Biochemist: A lone tyrosine stands among the arginines and leucines of the site on our target, a MarR family DNA-binding transcriptional regulator from Actinomycetes.

The target sequence is: MGAVDPSREQATAPAGEAPLASLAELFEAVFERGRDVSPRPLSVSQLRAVVALDHHDGVNLRELAEQLHSTPPLVSRLCDRLEAVGFLERLPSARSRRELTLRLSDRGRAYLRDLRARRREHVETLLAKMSPAGRAALAAGLREYRDLADGESAGMP

The starting minibinder, of 65 residues, is: MSEEDRRELDRAMQILLDRFAAYQRGEISAEEFRRIAERLPAQYPAEVSEYLITFYEVLVALSEQ

Predicted complex (target, then binder):
Amino acid sequence: MGAVDPSREQATAPAGEAPLASLAELFEAVFERGRDVSPRPLSVSQLRAVVALDHHDGVNLRELAEQLHSTPPLVSRLCDRLEAVGFLERLPSARSRRELTLRLSDRGRAYLRDLRARRREHVETLLAKMSPAGRAALAAGLREYRDLADGESAGMP
Amino acid sequence: MSEEDRRELDRAMQILLDRFAAYQRGEISAEEFRRIAERLPAQYPAEVSEYLITFYEVLVALSEQ
Repeated sequence: MGAVDPSREQATAPAGEAPLASLAELFEAVFERGRDVSPRPLSVSQLRAVVALDHHDGVNLRELAEQLHSTPPLVSRLCDRLEAVGFLERLPSARSRRELTLRLSDRGRAYLRDLRARRREHVETLLAKMSPAGRAALAAGLREYRDLADGESAGMP
Repeated sequence: MSEEDRRELDRAMQILLDRFAAYQRGEISAEEFRRIAERLPAQYPAEVSEYLITFYEVLVALSEQ
């Protein structure tokens, strides 16, 4: 019973470390490629700020800096650039006269919606170019990955 | 992305894969899977959330074959 085909040993990475890091890294690469096809690309830092504001409407500068794992001076400069292109608004805080509230503008929200739509189209286009057998193999691989990870994580009480 | 964010992404991806498998086995409805996928990203840092939205779209596209 020579069921295992040697040509299949072209699997990408070592099992112990690679499945966790490789899957996240793979999606990071696909995600970043989708950004590159945007008609008005933001820098990685600018996009992270836009996404953070979409999640947490009405934060102050310190809170945004914490979400971005950055410092208030660096984030202030990102906000200046986003405000200059009309994606971010600085408004008086209802809670404190000493603080400004940062909010994504209508143009910033529209930019993010368009980017997400283009990413969706990109993913759909790539999957459509795969053969049905290729898509089935990908789905089976993801199920196997999940089963192995569940054995590690789900073994918790 | 930071190492911590990658760990969080991996954990969230596992949750989605588990719920997707349950949906494929008929244990939860498509609407139920969609609700999980809509709520889950908001529980994570913004960068992780965006990757999860993309991952959900991959799973949906794969299910449509």

What kind of evidence do we have?

Structural biologist: Every structure and binding outcome here is a prediction, with no measured affinity behind it. Each design is made from the best so far, the template, and compared with it.

Biochemist: What comes of the binder replacements Q14L, in helix 1, and F55I, in helix 3?

Structural biologist: The design ranks worse. An amide and an aromatic ring both give way to aliphatic side chains, but neither this design nor the starting one can be placed reliably on the target, so contacts offer no explanation.

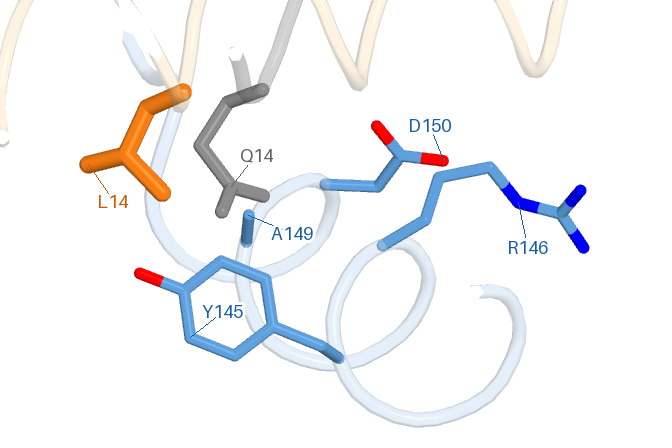
Binder Q14L is shown with the old side chain gray, the new one orange, and target Y145, R146, A149 and D150 blue. Throughout, dashed lines are the polar contacts of just the one model drawn; the discussion ignores those that don't recur across predictions.

Biochemist: And D10F in helix 1 with A46N in helix 3?

Structural biologist: Predicted binding is reduced. The binder swaps an acid for a ring and a methyl for an amide, and its placement stays uncertain.

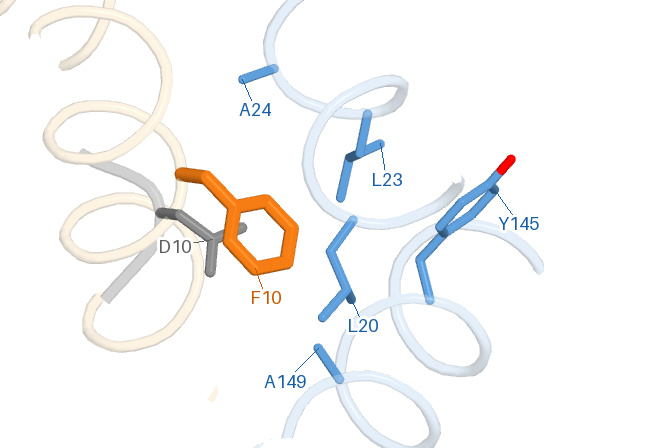
Binder D10F is shown with target L23, A24 and Y145.

Biochemist: What about I15M and L62F, in those same helices?

Structural biologist: The pair is predicted to be deleterious. Both positions stay hydrophobic while changing shape, but there is no trustworthy interface to interpret.

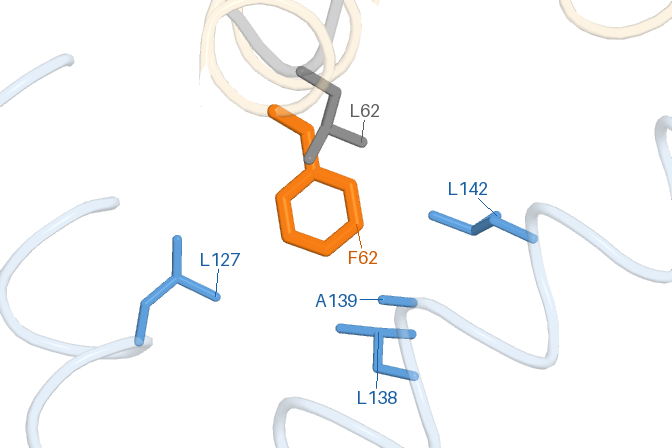
Binder L62F appears with target L127, L138, A139 and L142, the old binder overlaid on the new pose.

Biochemist: How do Y44R, in a binder loop, and F55H fare?

Structural biologist: That design is predicted to bind worse. Both side chains become more polar, and how the binder sits remains unresolved.

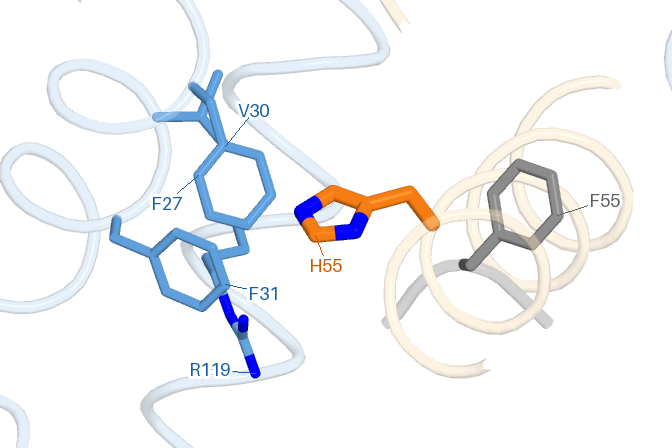
Binder F55H is shown with target F27, V30, F31 and R119.

Biochemist: Suppose F55I comes with D5E, early in helix 1?

Structural biologist: It ranks worse, again without a dependable pose. Every design replacing binder F55 has lost ground, which hints that the ring matters, though each carries a second replacement.

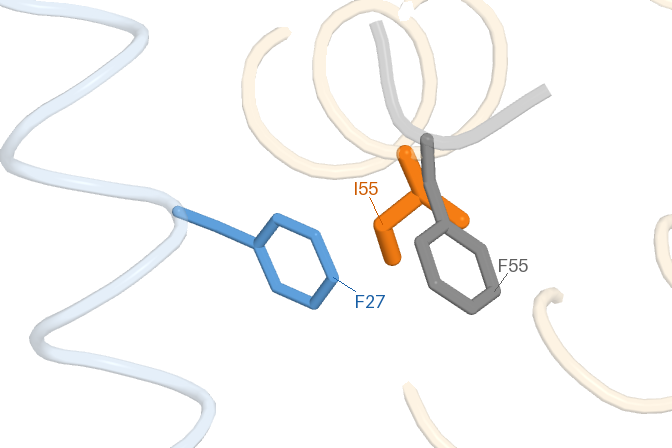
Binder F55I is shown with target F27.

Biochemist: And L9I with L17D, both in helix 1?

Structural biologist: Predicted binding is reduced, so the starting design remains the template. Aspartate puts a charge in place of a hydrophobic group and suits helices less than leucine, but no reliable contacts support that explanation.

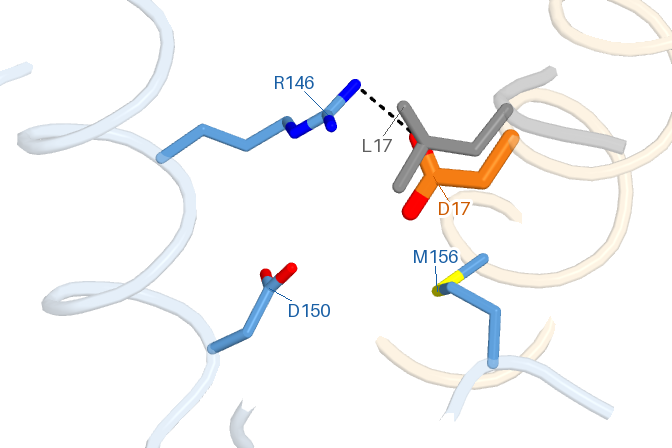
Binder L17D appears with target R146, D150 and M156, the old binder overlaid on the new pose.

Biochemist: What do F20W and A21G do, further along that helix?

Structural biologist: They are predicted to be beneficial, and both enter the template. The binder now has a credible placement, with its W20 against target A139 and L142 and its G21 just grazing target R146. The larger ring plausibly anchors it on that nonpolar patch, although the two replacements are not separated.

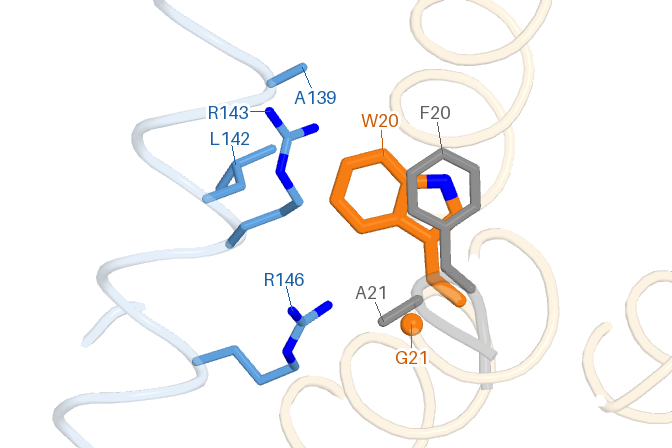
Binder F20W and A21G are shown with target A139, L142, R143 and R146.

Biochemist: What about A46I and L62A in helix 3?

Structural biologist: The design ranks worse. In the template, binder A46 touches target V51, and binder L62 nestles against target R135, L138 and A139. After the replacements, the pose becomes uncertain. Lost leucine packing or crowding at position 46 could be responsible.

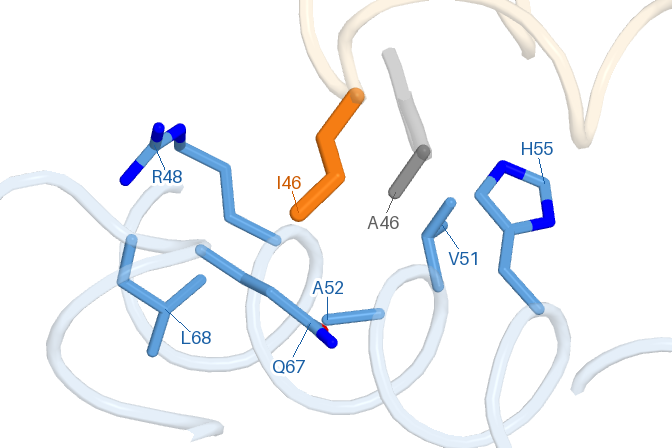
Binder A46I is shown with target R48, V51, A52 and H55.

Biochemist: And D10W by itself?

Structural biologist: It is predicted to be deleterious. Binder D10 hydrogen-bonds to the backbone of target L23 and A24. Tryptophan instead lies against target L20, L23, A24 and Y145, and the backbone of binder M1 loses its hydrogen bond to target E28. Backbone amides at the start of a helix often welcome an acid, so I infer that added packing cannot repay the lost bonds.

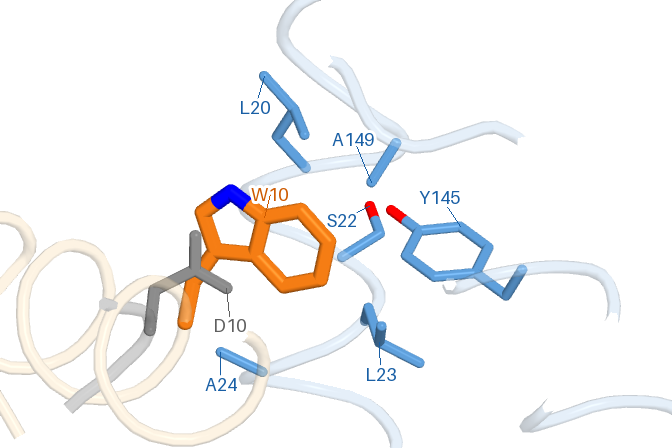
Binder D10W is shown with target L20, L23, A24 and Y145.

Biochemist: How about M13S with Q24V in helix 1?

Structural biologist: Predicted binding is greatly reduced. Binder M13 rests on target L23, A24 and F27 in the template, whereas binder Q24 only brushes target R143 and R146. The new design has no reliable placement. Removing methionine from a hydrophobic patch seems the likelier cause, though it is not isolated.

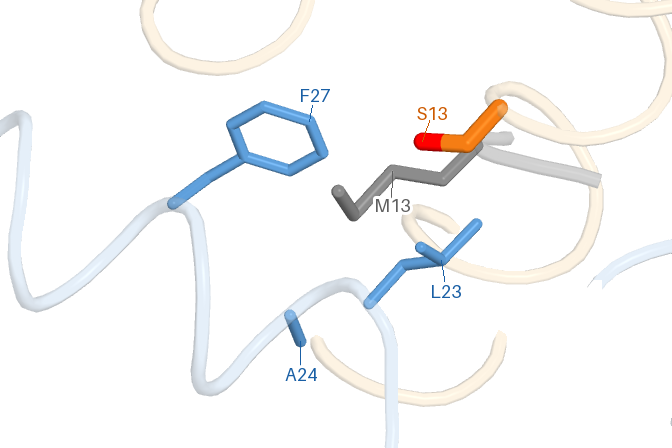
Binder M13S is shown with target L23, A24 and F27.

Biochemist: What happens with D10E and G21I?

Structural biologist: Predicted binding is improved, and both are carried forward. Binder E10 keeps the hydrogen bonds to the backbone of target L23 and A24, and its longer chain also contacts L23 and hydrogen-bonds to target Y145. Binder I21 leans on target R143 and R146, where glycine offered little. Nearby, binder D18 gains a salt bridge to R146, while like-charge approaches of binder D18 to target D150 and binder R25 to target R146 disappear. Either replacement could supply the benefit.

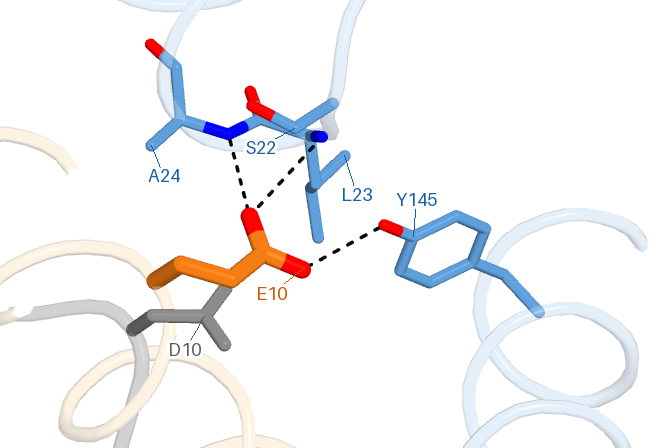
Binder D10E is shown with target S22, L23, A24 and Y145.

Biochemist: And E10I with L17N?

Structural biologist: That design is predicted to bind worse. Binder I10 touches target A21 but forfeits glutamate's hydrogen bonds. Binder N17 keeps leucine's contact with target L142 and bonds to its backbone, but loses target R146. New contacts from binder M13 and Q14 apparently do not compensate. This fits a preference for an acid at position 10, though L17N may contribute.

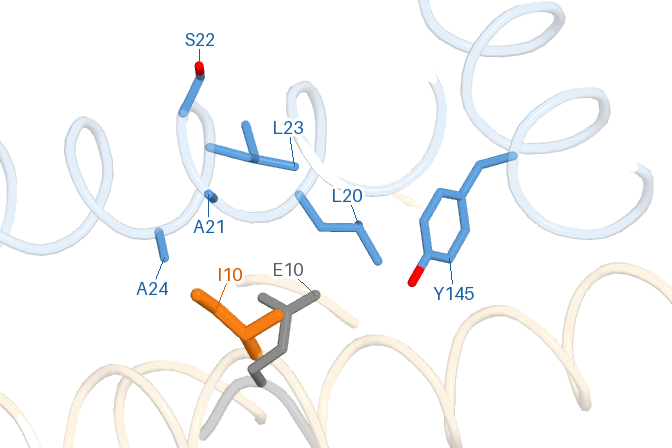
Binder E10I is shown with target A21, L23, A24 and Y145.

Biochemist: What does E50Y do in helix 3?

Structural biologist: It ranks far worse. Binder E50 touches target V51 and forms salt bridges with target R116 and R119. Tyrosine lies against target R35 and R119 but has no charge to pair with them, and binder A42 and S49 lose contact with target H55. Despite new packing from binder I53 and V58, these arginines seem to need an acid.

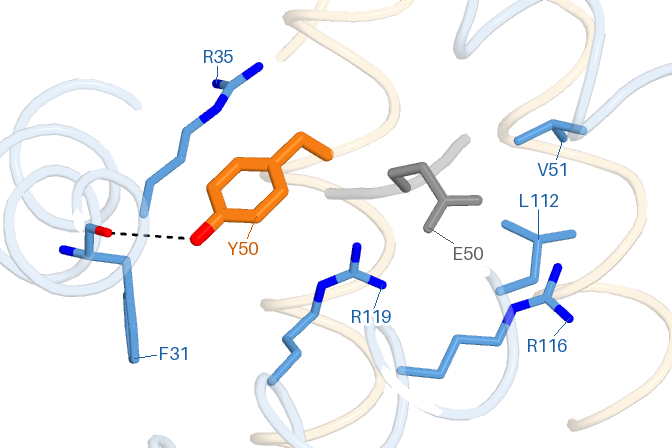
Binder E50Y is shown with target R35, V51, R116 and R119.

Biochemist: And A46L with Y51D, in the same helix?

Structural biologist: The pair is predicted to be roughly neutral, so the template stays. Binder position 46 shifts from target R48 and V51 to V51 and A52. Binder Y51 contacts target E28 and F31 and hydrogen-bonds to E32, whereas aspartate touches only target F27. Elsewhere, binder Q14 gains a hydrogen bond to target R146 and binder S49 loses its bond to target H55. Gains and losses may cancel.

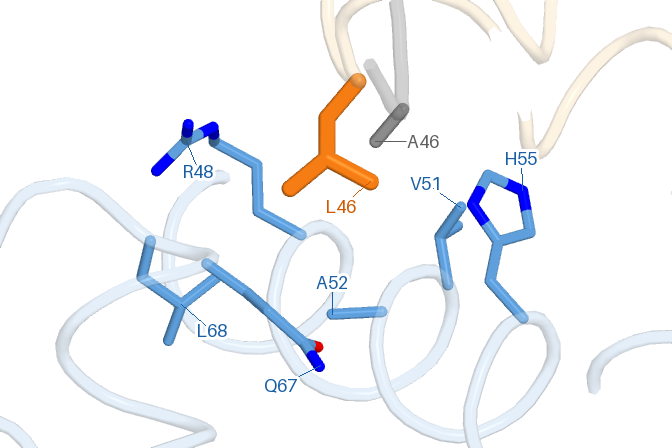
Binder A46L is shown with target R48, V51, A52 and H55.

Biochemist: What about Q14L on its own?

Structural biologist: It is predicted to bind better and becomes the template. Binder Q14 has a backbone hydrogen bond with target R146, while leucine settles against target Y145 and A149. Covering that ring and methyl probably outweighs binder D18 again approaching the like charge of target D150. The earlier loss with Q14L may reflect its partner F55I or the different template.

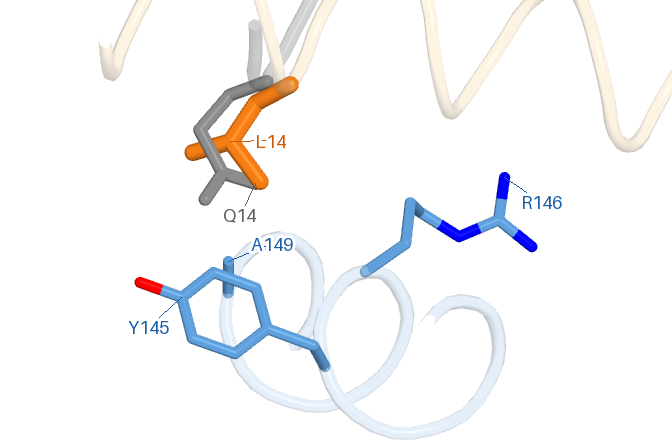
Binder Q14L is shown with target Y145, R146 and A149.

Biochemist: And D5E on its own?

Structural biologist: Predicted binding is essentially unchanged, and the replacement is not kept. Binder D5 has no consistent partner, and glutamate only skims target R48, suggesting a peripheral position. Packing shifts elsewhere, such as binder L9 and M13 meeting target F31, bring no evident benefit.

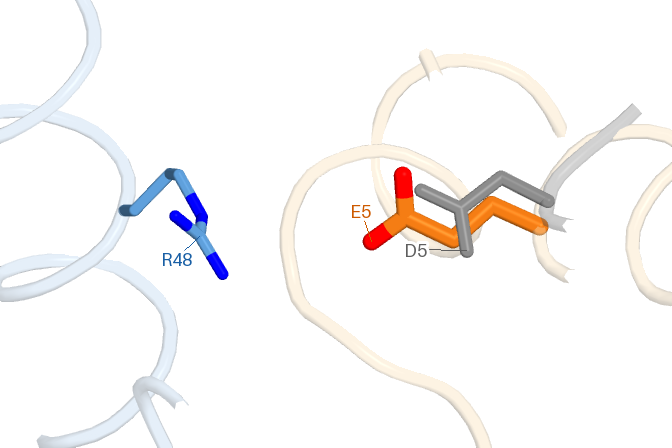
Binder D5E is shown with target R48.

Biochemist: How does D18P fare in helix 1?

Structural biologist: It is predicted to be strongly deleterious. Proline still touches target R146 and removes the charge near target D150, but it loses aspartate's salt bridge, and binder L17 parts from target L142 as binder W20 and F55 meet it. Proline also lacks the backbone amide hydrogen that a helix uses, so distortion may add to the cost.

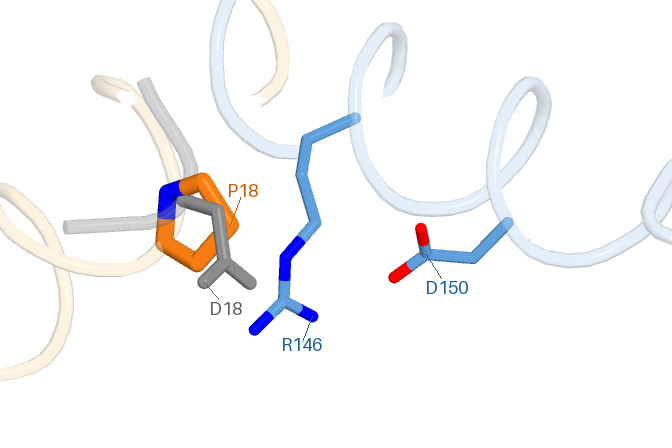
Binder D18P is shown with target R146 and D150.

Biochemist: What about E57F in helix 3?

Structural biologist: It ranks better and joins the template. Binder E57 touches only target R120, while phenylalanine spreads across target R116, R119, R120 and V123. Arginine offers a nonpolar stem and a flat head, both good surfaces for a ring. The shifts elsewhere match those seen with the neutral D5E, so the ring's own packing is the likelier explanation.

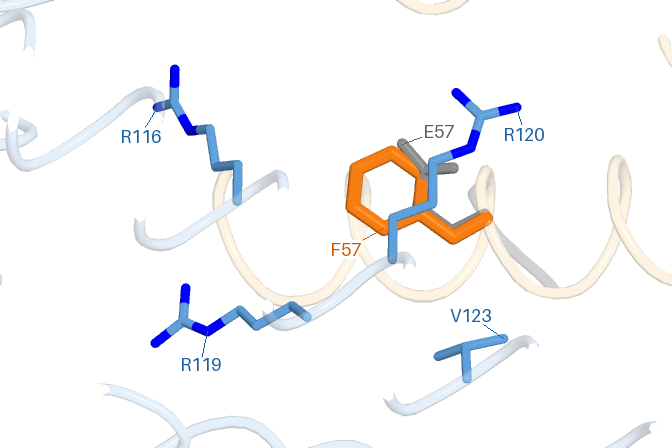
Binder E57F is shown with target R116, R119, R120 and V123.

Biochemist: Which design is best overall?

Structural biologist: That one, carrying D10E, Q14L, F20W, A21I and E57F. It ranks far better than the start, and its interface is predicted with confidence.

Its sequence is: MSEEDRRELERAMLILLDRWIAYQRGEISAEEFRRIAERLPAQYPAEVSEYLITFYFVLVALSEQ

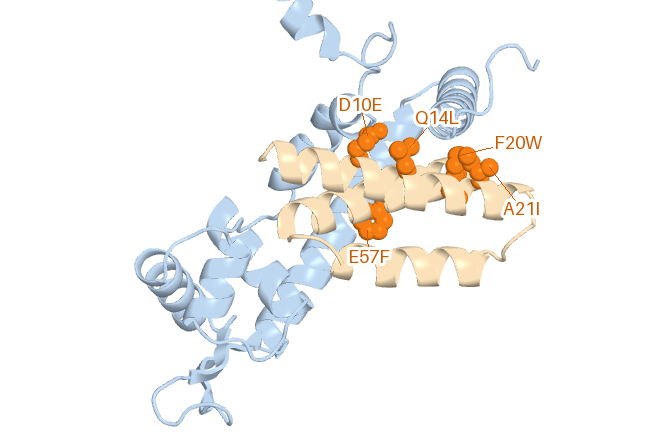
The whole final complex is shown with the target pale blue, the binder pale orange and side chains that differ from the start as orange spheres.

Biochemist: So what does this target want from a binder?

Structural biologist: The predictions favor hydrophobic packing along binder helices 1 and 3, with acids placed where they have specific partners. Binder E10 reaches the backbone of target L23 and A24 and the side chain of Y145, binder D18 pairs with target R146, and binder E50 pairs with target R116 and R119.

Around those, they favor leucine at binder position 14, against target Y145 and A149, and phenylalanine at binder position 57, across the arginines beside target V123. Support for the binder's other large hydrophobic residues comes only from paired replacements: M13 and F55 on target F27 and F31, L17 on target L142, W20 and L62 around target A139, and I21 on target R143 and R146.

They disfavor trading the acids at binder positions 10 and 50 for uncharged bulk, putting proline at 18 and, less certainly, shrinking the hydrophobic residues or making them polar. Near this target's arginines, they favor keeping an acid that forms salt bridges and trying a ring where an acid merely touches.